# A nanobody against an Lcl C-terminal domain

This site on a bacterial Lcl C-terminal domain-containing protein poses a mixed chemical problem. Its strands present aromatic rings next to acidic side chains, while its loops offer a histidine and a run of glycines. A binder has to cover the rings without stranding the polar groups around them.

Target sequence: MSSTDTLQQIRFTQTHGGVLTVIDATTGLEWSAQPVARNVSHQDAAIACAGLQLGGHHDWRLPTRQELLSLVDLTRHAPAIDTDAFPNFPSQWFWTSDLCAWSPASAWGVYFGSGDVYDLPRDGGGFALAVRRAGQ

Starting nanobody (VHH): QVKLEESGGGLVQAGGSLRLSCAASGSIFSIFVMGWFRQAPGKEREFVADILLRDGKTYYADSVKGRFTIYRDNYKNTVYLQMNSLKPEDTAVYYCNAKTWPGAEDYWGQGTQVTVSS

Residues are numbered sequentially along each chain, with no antibody numbering scheme. All structures and effects on binding are computational judgments of a predicted interface, and none is measured. Each mutant is built on the best design so far and compared with it.

## CDR3 and the aromatic face

For the W101R and E105N mutant, predicted affinity declines sharply. In the starting design, CDR3 residue W101 lies against the target's W93, W95, L120, P121, G124 and G125, while E105 hydrogen-bonds to target N39. Trading that broad ring for a flexible, charged chain may be costly here, but the mutant has no reliable pose in which to check.

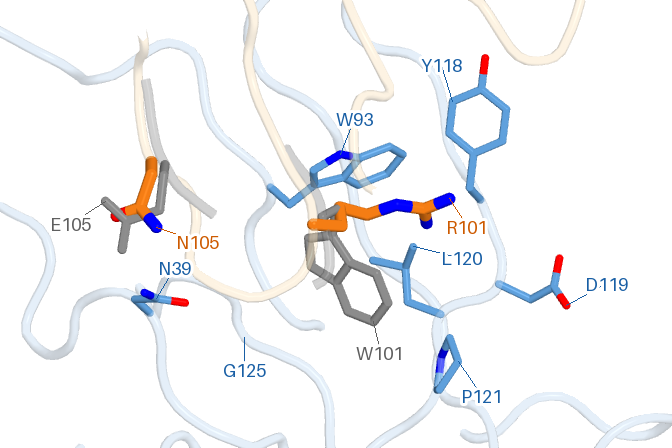
W101R and E105N laid onto the earlier pose near target N39, W93 and L120, with old side chains gray, new ones orange and target residues blue. Here and below, any dashes link polar atoms that lie close in one sampled model; the discussion ignores those that don't recur across predictions.

## CDR2 and the surface around H77

With D50L and D55Y, both in CDR2, predicted affinity is far lower. Binder D50 rests against target H77 and hydrogen-bonds to it, which a leucine side chain cannot do. Replacing D55 removes a like charge near target D116, but any relief fails to rescue the pair, and no convincing complex forms.

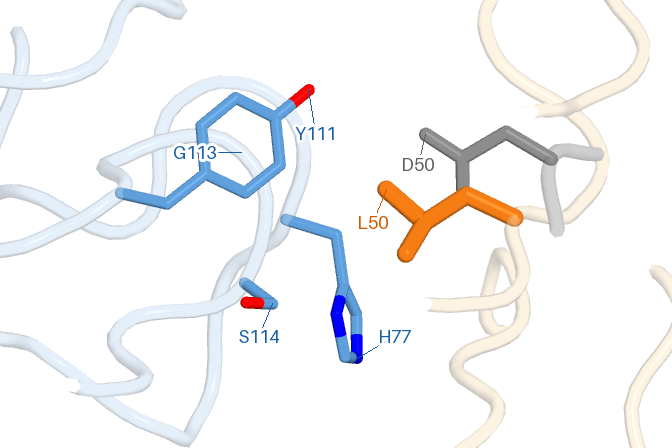
D50L beside target H77, Y111 and S114.

The Y59L and P102Q mutant behaves as a severely compromised binder in the prediction. Y59 in CDR2 covers target H77 and S114, and P102 in CDR3 sits against target G124. Both rings give way to more flexible side chains, which may fit less snugly, although the new pose is too uncertain to tell.

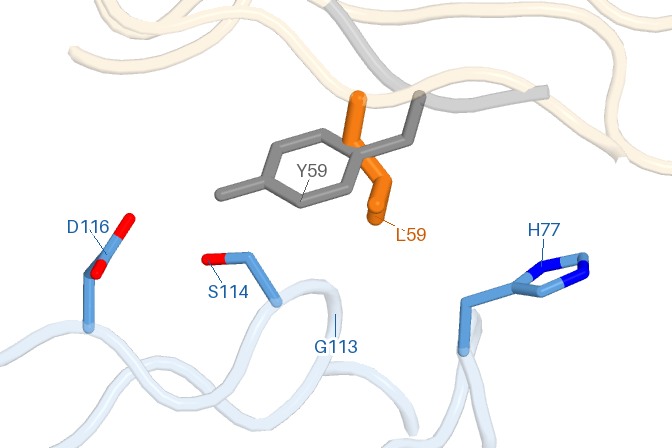
Y59L near target H77, S114 and D116.

What Y59S with E105A does to modelled binding is reduce it greatly. Serine is probably too short to cover target H77 and S114 as Y59 does, and alanine cannot make the side-chain hydrogen bond from E105 to target N39. Either loss could explain why the nanobody finds no settled position.

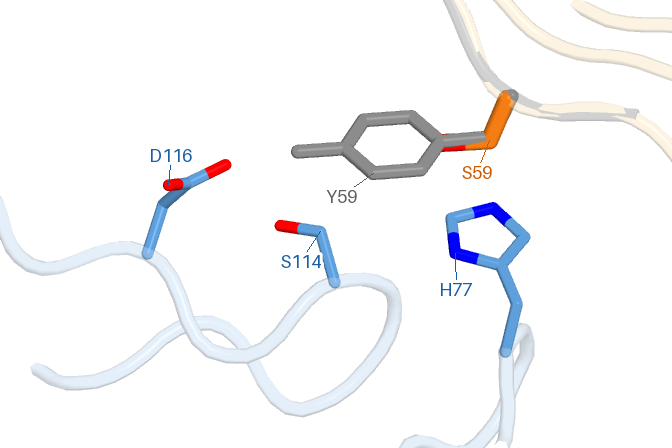
Y59S laid onto the earlier pose near target H77, S114 and D116.

When it comes to F32Y and L52F, predicted binding gets much worse. F32 in CDR1 lies on target W93 and Y111, while L52 in CDR2 only grazes target Y111, S114, D116 and Y118. An added hydroxyl or a bulkier ring might crowd this face, but there is no dependable pose to show it.

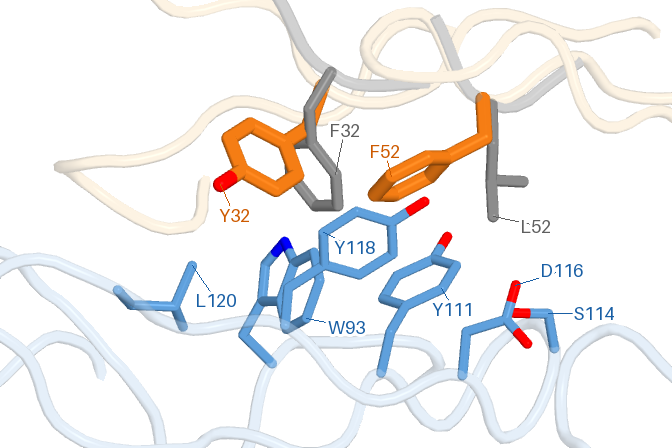
F32Y and L52F among target W93, Y111, D116 and Y118.

## The CDR3 backbone and the polar contacts of CDR2

For W101P with A104P, computed affinity falls steeply and the pose becomes unreliable. The large surface of W101 goes, and so does an alanine that touches target F127 and hydrogen-bonds through its backbone to target N39. Proline lacks a backbone NH and restricts the chain, so these mutations may also distort CDR3.

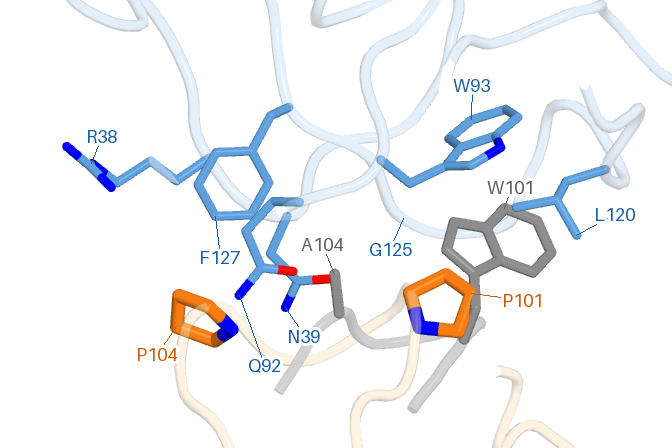
W101P and A104P near target N39, W93, L120 and F127.

The D50Y and K99S mutant has far lower predicted affinity, with no credible placement on the target. A bulky ring replaces the small acid bonded to target H77. In CDR3, serine probably falls short of target Y111, which the long chain of K99 lies against.

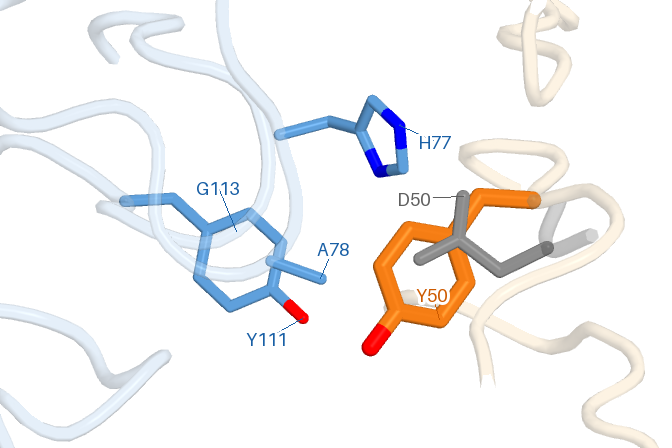
D50Y near target H77, A78 and Y111.

D50T with W101T yields a heavily compromised binder in the model. Threonine can hydrogen-bond, but it lacks the charge that D50 presents to target H77, and it offers little of the surface that W101 lays on target W93 and its neighbours. The uncertain pose leaves the two effects unresolved.

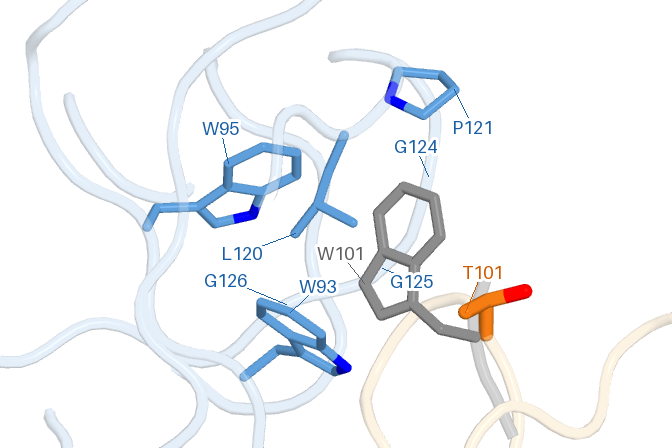
W101T laid onto the earlier pose near target W93, W95, L120 and P121.

The effect of D50T with D55L is to cut predicted binding drastically, again without a trustworthy pose. Leucine removes the like charge near target D116, while threonine alters the contact with target H77. Losing D50 is a plausible cause, though D55 could have a role that its contacts do not reveal. The starting design remains the best so far.

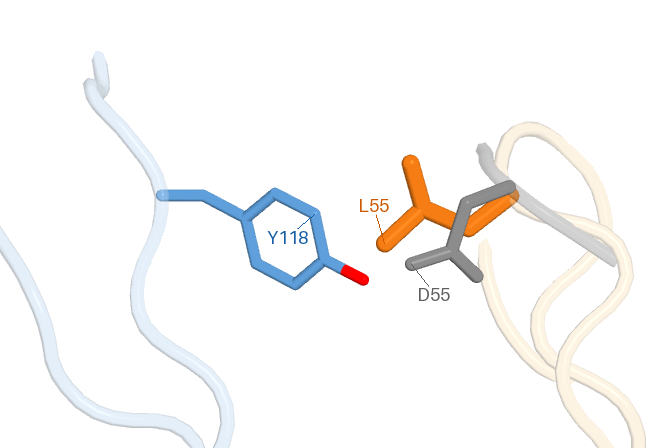
D55L laid onto the earlier pose near target Y118.

## The CDR3 tip and the neighbouring strands

When it comes to G103H and E105N, predicted binding gets better. G103 only brushes target N39 and G125, whereas histidine rests on target G124. N105 keeps the hydrogen bond to target N39 without carrying a charge. Nearby, binder P102 now touches target P121, and the backbones of P102 and A104 both hydrogen-bond to the backbone of target G125.

Glycine leaves its main chain accessible, so closer pairing of the loops may explain the gain, though neither mutation can take sole credit. E105N is evidently tolerable, which casts suspicion on W101R in the first mutant. Both G103H and E105N carry forward.

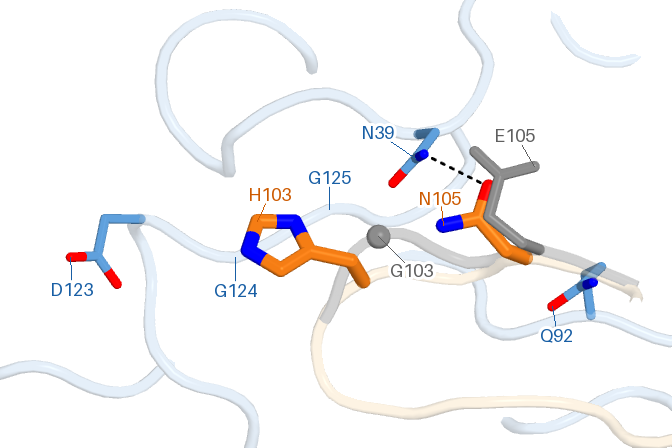
G103H and E105N near target N39, Q92, G124 and G125.

For V33L with P102V, predicted affinity drops a long way. L33 in CDR1 touches target Y111 just as valine does, and V102 keeps the backbone bond to target G125 but loses proline's contact with target P121. Binder Y59 gains a hydrogen bond to target D116, and A104 gains contacts with target N39 and Q92.

However, binder D50 no longer nestles against target H77, H103 leaves target G124, and A104 loses its backbone bond to target G125. The larger leucine or the altered loop may shift the fit, and the mutant is dropped.

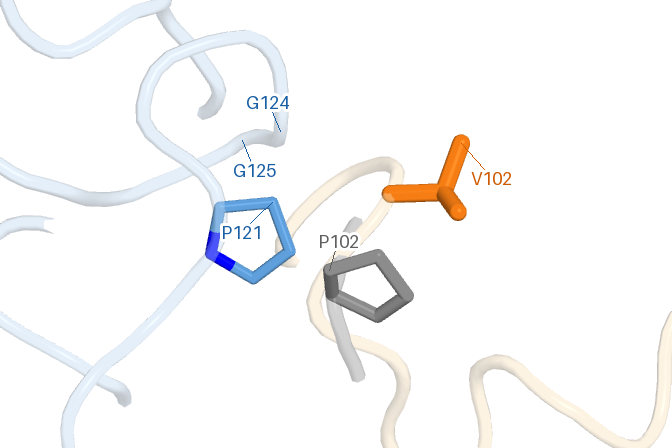
P102V beside target P121, G124 and G125.

With R54W and P102T, predicted affinity is higher. R54 in CDR2 lies on target Y118, and tryptophan keeps that contact while reaching target W93, plausibly covering more of the aromatic face. T102 retains the backbone bond to target G125 and gives up target P121. Valine does the same, so that change does not explain the opposite outcomes, and the accompanying mutations may matter more. This mutant becomes the best design so far.

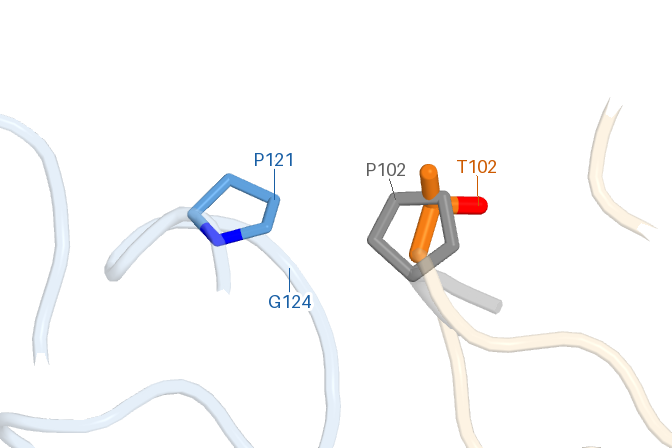
P102T near target P121 and G124.

The W54V and W101R mutant is modelled as an improved binder, and both mutations are kept. V54 loses target W93 and scarcely reaches target Y118, which binder F32 now contacts. W101, by this stage resting on only target W93 and P121, gives way to an arginine that lies along target L120, forms a salt bridge with target D119 and hydrogen-bonds to its backbone.

Arginine suits this spot because its chain can cover a nonpolar surface while its tip meets an acid. Yet W101R is also part of the first, much weaker mutant. The intervening CDR3 mutations or the change at 54 may be what lets it work here.

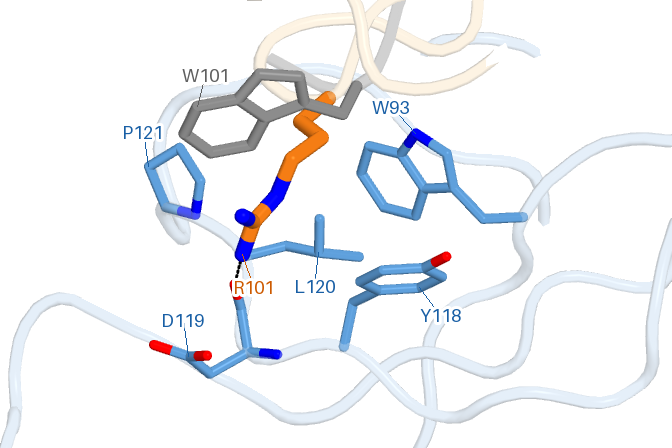
W101R among target W93, Y118, D119, L120 and P121.

## The side chains flanking H77

What D50I with Y59H does to predicted binding is weaken it severely, leaving no well-defined pose. Isoleucine cannot reproduce the hydrogen bond from D50 to target H77, and histidine offers target H77 and S114 a smaller, more polar ring than tyrosine. The mutant is not kept.

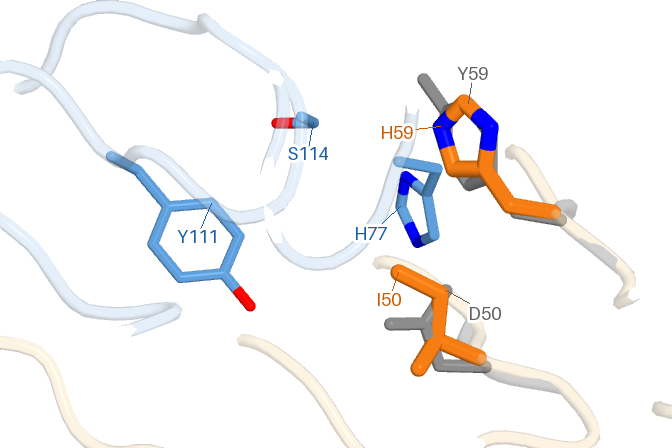
D50I and Y59H laid onto the earlier pose near target H77, Y111 and S114.

As for Y59N and D106E, modelled binding gets far worse. Asparagine removes the ring that covers target H77 and S114. In CDR3, glutamate keeps the charge of D106 but is longer, which could upset its hydrogen bond to target Q92. No reliable pose emerges to separate these explanations.

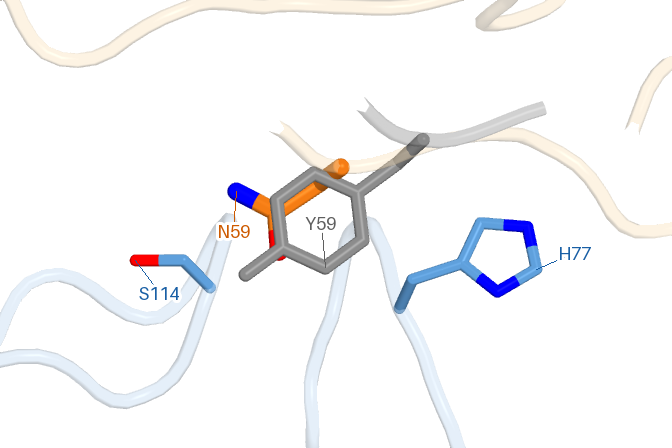
Y59N beside target H77 and S114.

## What this target wants from a binder

The best design overall is the W54V and W101R mutant, which differs from the start by R54V, W101R, P102T, G103H and E105N. It has a confidently modelled interface and is predicted to bind far better than the starting nanobody.

Final sequence: QVKLEESGGGLVQAGGSLRLSCAASGSIFSIFVMGWFRQAPGKEREFVADILLVDGKTYYADSVKGRFTIYRDNYKNTVYLQMNSLKPEDTAVYYCNAKTRTHANDYWGQGTQVTVSS

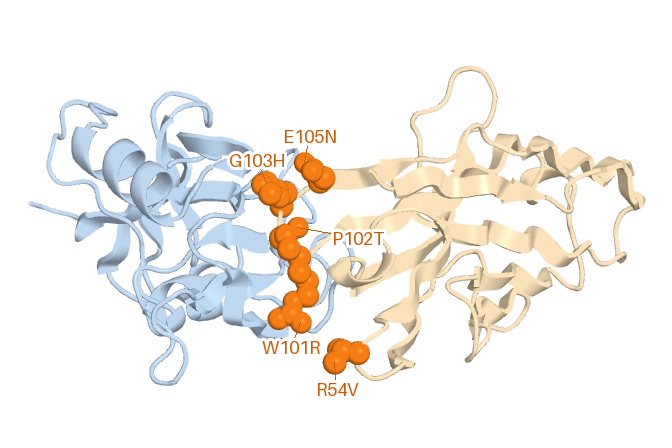
The final complex, with the target pale blue, the binder pale orange and side chains that differ from the start as orange spheres.

Around target H77, the predictions favor keeping the binder's small acid D50 and the rings of Y59 and framework F47. Every mutant that replaces D50 or Y59 fares far worse, although each also carries another mutation. On the aromatic face of target W93, Y111 and Y118, they favor the phenyl ring of binder F32, with compact V33 and long-chained K99 against Y111. Position 54 does not appear to need a large side chain.

In CDR3, the predictions favor a backbone that pairs with target G125 through binder T102 and A104, with H103 resting on the target's glycines. Polar N105 and D106 supply hydrogen bonds to target N39 and Q92. Arginine at 101 suits target D119, but only has support alongside the other final mutations.

The changes to avoid, on this paired evidence, are loss of the acid at 50 or the tyrosine at 59, added bulk at 32, 33 or 52, and prolines at 101 and 104.